# Fitting a helical minibinder to a bacterial DUF3168 protein

How can a small helical protein grip a surface crowded with charge? The site on this bacterial DUF3168 domain-containing protein mixes arginines and glutamates with nonpolar patches, so a binder must cover greasy surface while accommodating the charged groups beside it.

Target sequence: MEGTISDALEKVREALEGSGGLAESLEALRASYPIPLTDWQETRVEIARAPAEMEEKSRTLKYPRYSIAVEKIQNGRDERFRRFSGTLKVAVEIRVSQDRLDGITESLYWHVDAVRDVIERKAGCLSEGLVLTGEYEVQVEGVKKGGLNFLQSAKVVCPVLMSRR

Starting binder, 87 residues: SPEDEEEDRRVMETLKRYRQIQQGMFAAKLALLRQIKASDSGADKAELRRQVAAIEETAAELRPAFKVWFKPVLPQNERKAAEYRAQ

In silico complex, binder last:
């Protein structure tokens, strides 16, 4: 269903998971830089749901983890695209976890760079009524200790323009 | 306004072309990187890496140009700003 927030999130997820997405971006980064990127297990992107799923699944979760949610909705025209009347600020959250503190932030930064790469390359029309502007802001959180593991997260917040009919 | 509609059309076409070009360059880059990984020859790898660097340089040059294409709407704002300053 075009024009809904759920459709917009699904289109962003498809951009990140699909061809030319995160898996291939990470592959290219690993091949392009002299410092090896640590191995990763999967590049699936979850759409954030109700909070009933808080930390209960963290024991079985594989890292890194990518999730998306709408952080902000702005009603108003973007001067660059007058036919679009709303902007979704979509946050792509990246979480990494490991049993050592050393290297956790560098690992997070490589995954942030993969997300940045996809957003920049796939800027443009996600569908007829959705435009990824290719702009973003990165917010990095401090390292947390969750039991025996360290955790760190970041958000890449990007605007998605939505048309009204 | 027909003028505004034409400008919007041009912007949307520019966005489609940009994405097509970027996706094509990335696909080419990735194919070269996979060939590098499969190669046993240092001389072959060096040549392939030069080709990857050329693609990366082109992609980097296109990103600023992409922002220029975003700005077709802004000339109207510049005219409006100049009009207000003249008052």

All structures and outcomes here come from computational prediction, and real binding may differ. Each variant is compared with the baseline, the best design up to that point.

## L30K

Q: Would you keep the L30K variant or drop it?

A: Drop it; predicted binding suffers badly. Leu30, on the binder's first helix, rests against the target's Glu24 and Glu27. Lysine might seem a natural partner for them, yet the variant cannot be placed reliably. The contact probably depends on leucine covering the glutamates' hydrocarbon stems.

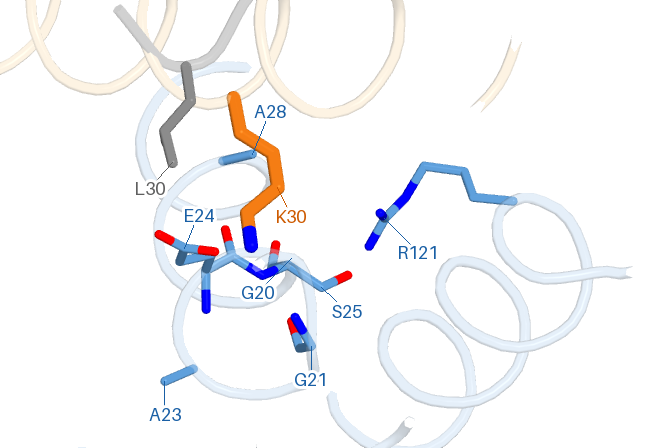
L30K overlaid on the earlier pose near target Glu24 and Ala28, with the old side chain gray, the new one orange and target residues blue. Only one of the repeated predictions is pictured each time, with dashes for its possible hydrogen bonds; some don't hold up in repeat predictions, and the text doesn't count them.

## D8S/N77D

Q: Is the D8S/N77D variant predicted to bind more strongly?

A: No, it appears to bind more weakly. The binder's Asp8 grazes target Arg82 and Arg83, and its Asn77, on the second helix, grazes Glu79. Neither replacement holds a contact. The binder shifts, taking its Val11 and Leu15 off target Phe81 and its Phe70 off Arg80. Either edit could be responsible.

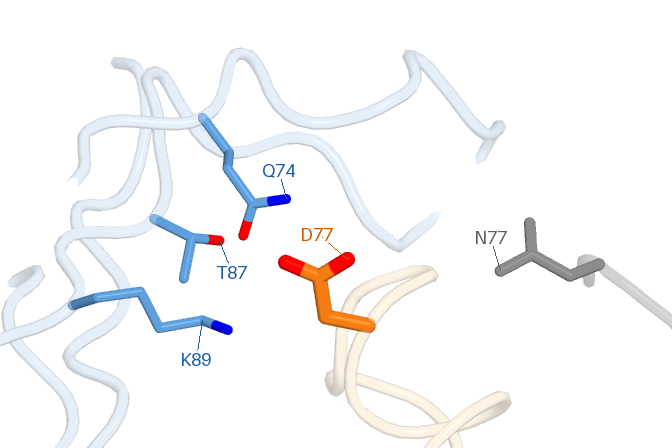
N77D, with the old binder overlaid on the new pose, near target Gln74, Thr87 and Lys89.

## F26H/R63L

Q: Does the F26H/R63L variant lose affinity?

A: Yes, predicted affinity falls sharply, and no dependable pose emerges. The binder's Phe26 lies against target Gly20, Glu24, Ala28 and Arg121, while its Arg63 forms a salt bridge with Glu120. Histidine is smaller and more polar than phenylalanine, and leucine cannot pair with a charge, so both edits may cost something.

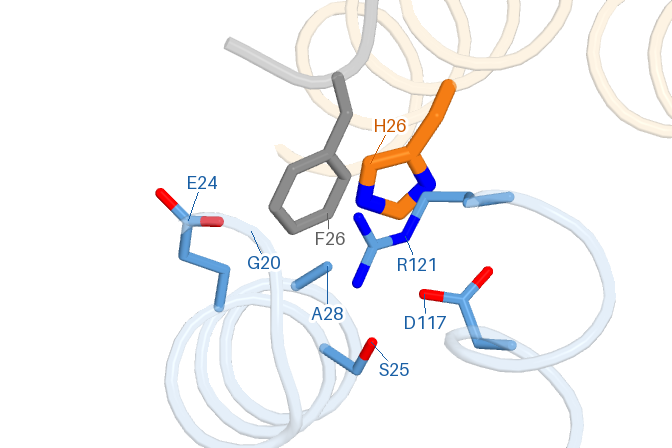
F26H among target Gly20, Glu24, Ala28 and Arg121.

## P72E/N77E

Q: After P72E/N77E, does the binder attach better?

A: Yes, it is predicted to attach better, and this becomes the baseline. Neither new glutamate touches the target steadily. Elsewhere, binder Glu78 gains a salt bridge with target Arg82, although binder Arg85 also approaches that positive charge, and binder Tyr18 loses its hydrogen bond to the target's Glu120 backbone. Removing a proline may regularize the second helix, and added negative charge may suit the target's arginine-rich loop.

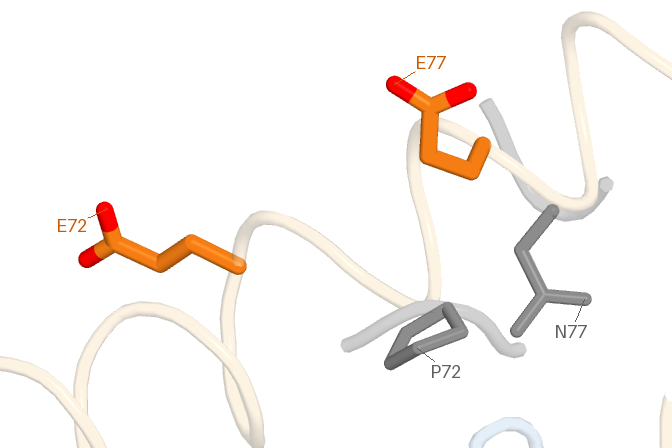
N77E and P72E, with the old binder overlaid on the new pose and no target residue close enough to draw.

## D8S

Q: Is D8S alone an edit to keep or to drop?

A: Drop it; modelled binding is far worse. In this baseline, the binder's Asp8 forms a salt bridge with target Arg83. Serine has no charge to offer, which may explain why the binder finds no reliable placement.

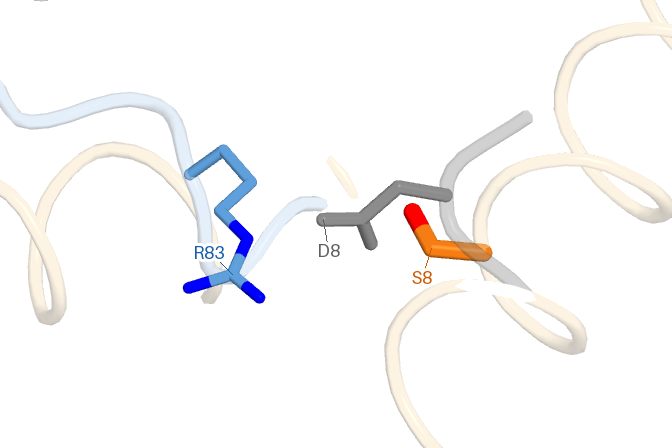
D8S overlaid on the earlier pose beside target Arg83.

## D8E/Y18M

Q: Is D8E/Y18M expected to bind more strongly?

A: No, it appears weaker. The longer Glu8 still touches target Arg83 but loses the salt bridge, and Met18 gives up the tyrosine's contact with target Ala123. The binder shifts, separating its Leu15 from Gly124 and its Glu78 from Arg82. Keeping a charge does not guarantee keeping its geometry, though the two edits' effects cannot be separated.

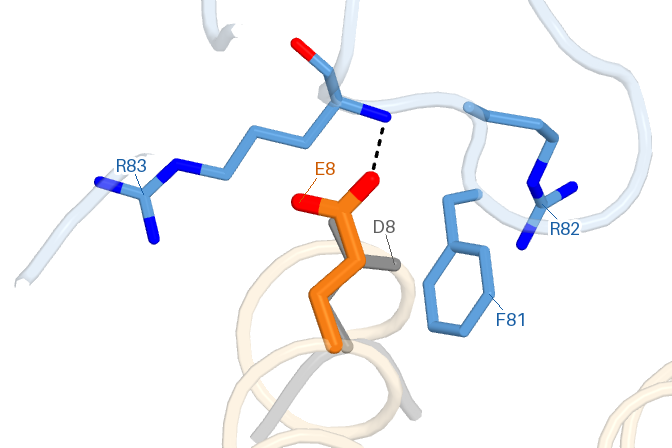
D8E beside target Phe81, Arg82 and Arg83.

## D40T

Q: Does D40T cost affinity?

A: Yes, the predicted loss is large, and the pose becomes uncertain. Asp40 sits in the loop between the binder's helices without a steady target contact, so the interface offers no explanation. Perhaps aspartate helps shape that turn.

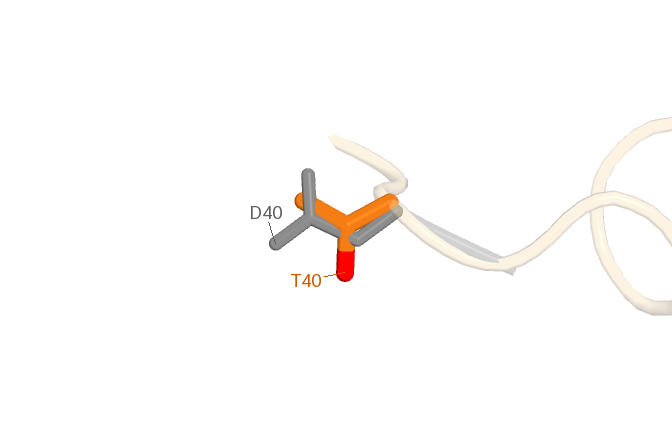
D40T, with no target residue close enough to draw.

## V11P/R19K

Q: Does the binder hold on better after V11P/R19K?

A: No, it is predicted to hold far less well, with no trustworthy pose. Binder Val11 has no steady contact in this baseline, but proline there could disrupt the first helix. Binder Arg19 lies against target Lys122, despite their like charges, and hydrogen-bonds to the Cys125 backbone. Lysine keeps the charge but may not reproduce that bond.

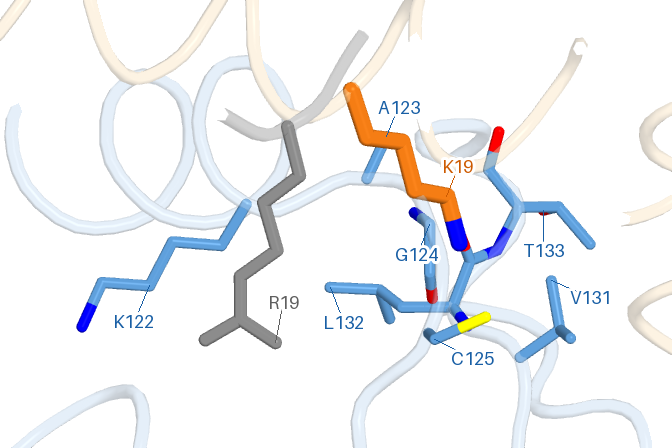
R19K overlaid on the earlier pose near target Lys122 and Cys125.

## F26L

Q: Would you keep F26L or drop it?

A: Drop it; predicted binding suffers severely, leaving no convincing placement. Leucine is nonpolar too, so greasiness alone seems insufficient at binder position 26. The broad, flat ring is probably needed to span the target from Gly20 and Ala28 to Arg121.

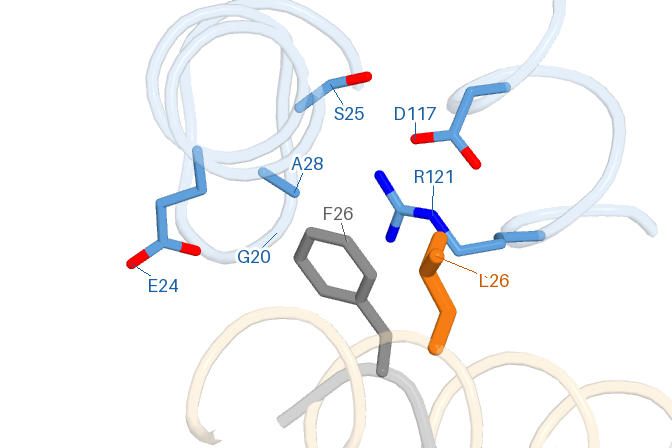
F26L overlaid on the earlier pose among target Gly20, Glu24, Ala28 and Arg121.

## L15M/R19I

Q: Is L15M/R19I predicted to bind more tightly?

A: No, it appears much weaker, and its position on the target is unresolved. Binder Leu15 nestles against target Gly124, Cys125 and Val131, where flexible methionine may fit less snugly. Isoleucine's side chain cannot make Arg19's hydrogen bond to the Cys125 backbone. Relieving the repulsion with target Lys122 does not rescue this pair.

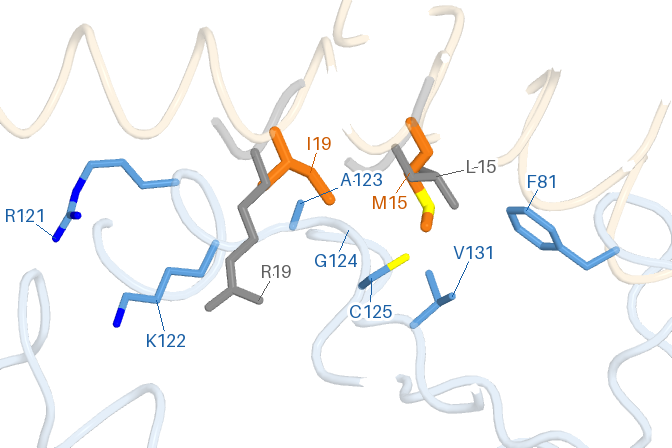
R19I and L15M overlaid on the earlier pose near target Lys122, Gly124, Cys125 and Val131.

## A43E/P75A

Q: Does the A43E/P75A variant lose affinity?

A: No, it gains predicted affinity and becomes the baseline. Binder position 43 makes no steady contact before or after, and Ala75 gives up the proline's contact with target Arg80. However, binder Phe70 moves from target Phe81 to Phe84, where binder Leu74 joins it. Binder Val11 meets Arg83, while Met12 leaves Cys125. Replacing the proline may let the second helix settle better, although A43E could also contribute.

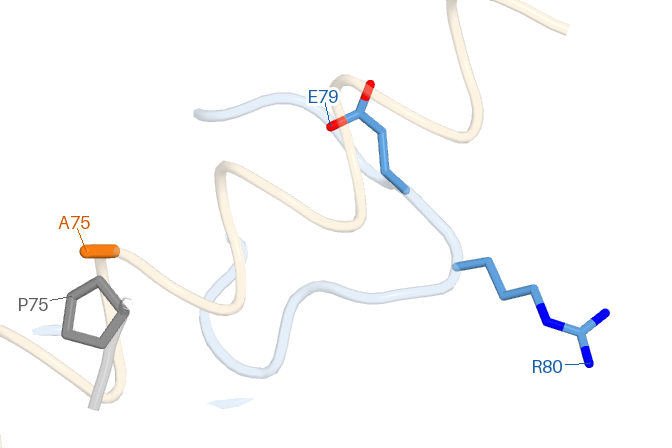
P75A near target Glu79 and Arg80.

## D8S on the updated baseline

Q: With A43E/P75A in place, does D8S help the binder attach?

A: No, predicted attachment is about as before, and the baseline stays. Binder Ser8 hydrogen-bonds to target Arg83 in place of the salt bridge. The edit that was so damaging earlier is now tolerated, perhaps because the new packing on target Phe84 shares the load.

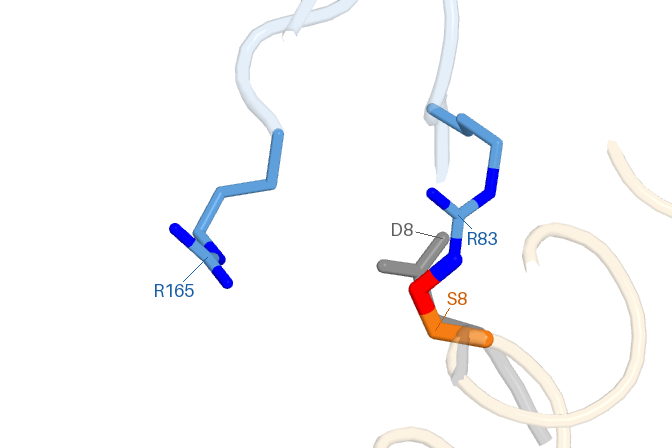
D8S near target Arg83 and Arg165.

## P64A

Q: Should we keep P64A or drop it?

A: Keep it; predicted binding improves, giving a new baseline. Neither residue at binder position 64 contacts the target steadily. Yet binder Tyr18 regains its hydrogen bond to the target's Glu120 backbone, and binder Gln23 bonds to Arg121 and leans on Lys122. Alanine favors helices, so the benefit plausibly comes through the binder's own shape.

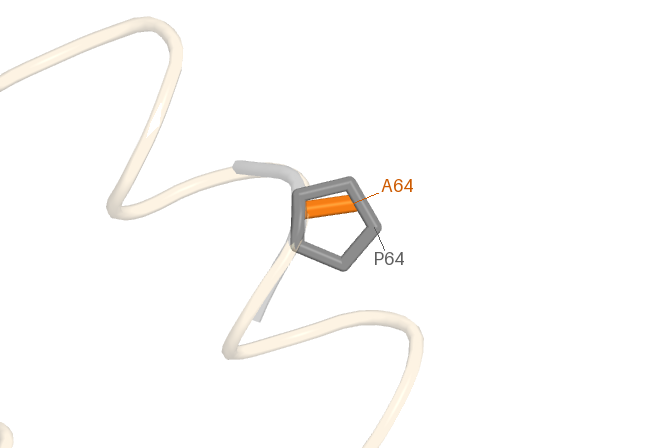
P64A, with no target residue close enough to draw.

## F26S

Q: Is F26S predicted to strengthen binding?

A: No, it appears to weaken it greatly. Binder Ser26 hydrogen-bonds to target Glu24 and Arg121 but loses the ring's contacts with Gly20 and Ala28. The bonds just gained by binder Tyr18 and Gln23 vanish, although its Met12 reaches target Phe84. New hydrogen bonds apparently cannot replace the surface that phenylalanine covers.

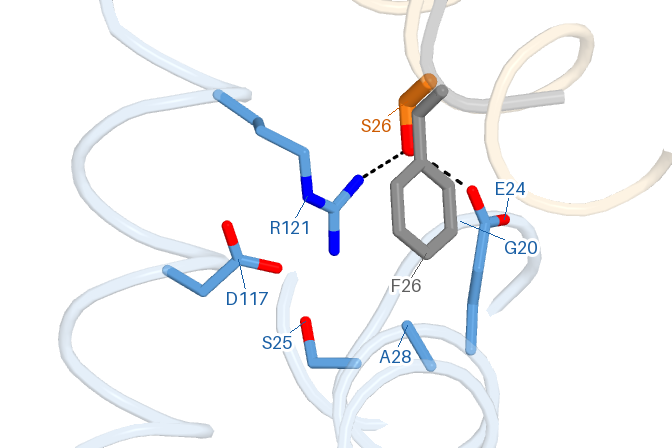
F26S among target Gly20, Glu24, Ala28 and Arg121.

## L33M/L74W

Q: Does L33M/L74W lose affinity?

A: Yes, predicted affinity drops, so the baseline stands. Binder Met33 keeps leucine's contacts with target Ala28 and Ala31, but Trp74 trades target Phe84 and Leu161 for Phe81. Binder Arg34 gains a salt bridge with Glu24, while its Gln23 lets go of Arg121 and Lys122, and its Arg63 loses a bond to the Gly134 backbone. Tryptophan's bulk is the likelier cause, though neither edit is tested alone.

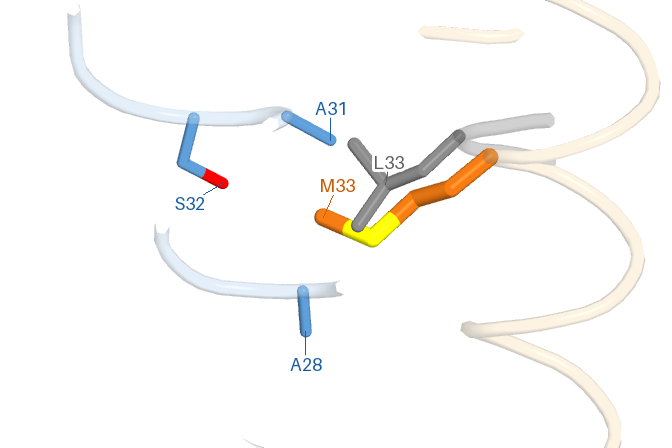
L33M beside target Ala28, Ala31 and Ser32.

## What this target wants

The best design carries A43E/P64A/P72E/P75A/N77E. Its predicted binding is far better than the starting binder's, and its interface is modelled with confidence.

Final sequence: SPEDEEEDRRVMETLKRYRQIQQGMFAAKLALLRQIKASDSGEDKAELRRQVAAIEETAAELRAAFKVWFKEVLAQEERKAAEYRAQ

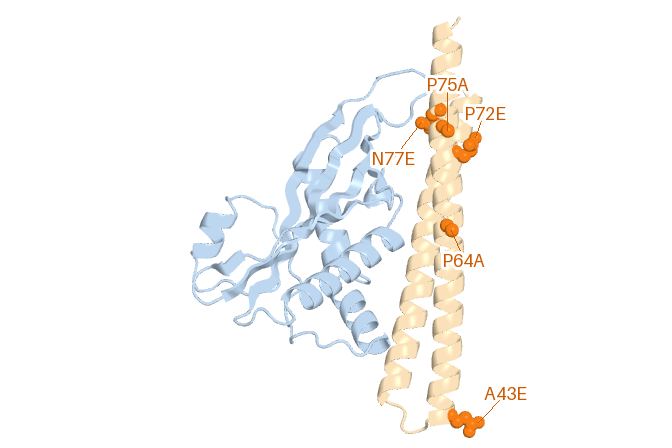
The final complex, with the target pale blue, the binder pale orange and side chains that differ from the start as orange spheres.

The predictions favor a nonpolar stripe along the binder's first helix: Leu15 against target Gly124, Cys125 and Val131, Phe26 between Ala28 and Arg121, and Leu30 and Leu33 along the helix bearing Ala28. On the second helix, binder Phe66 covers target Ala123, while Phe70 and Leu74 cover Phe84 and Leu161.

Polar partners surround this packing. Binder Arg34 and Arg63 pair with target Glu27 and Glu120, and binder Glu78 with Arg82. Binder Tyr18 and Arg19 hydrogen-bond to the target's backbone, and Gln23 to its Arg121.

The predictions argue against shrinking the binder's Phe26, putting lysine at position 30 or threonine at position 40. They caution, from paired edits only, against replacing Arg19 or enlarging Leu74. Every improvement removes a proline from the second helix, once as the sole edit, which suggests that this target favors a regular helix that presents its existing contacts well.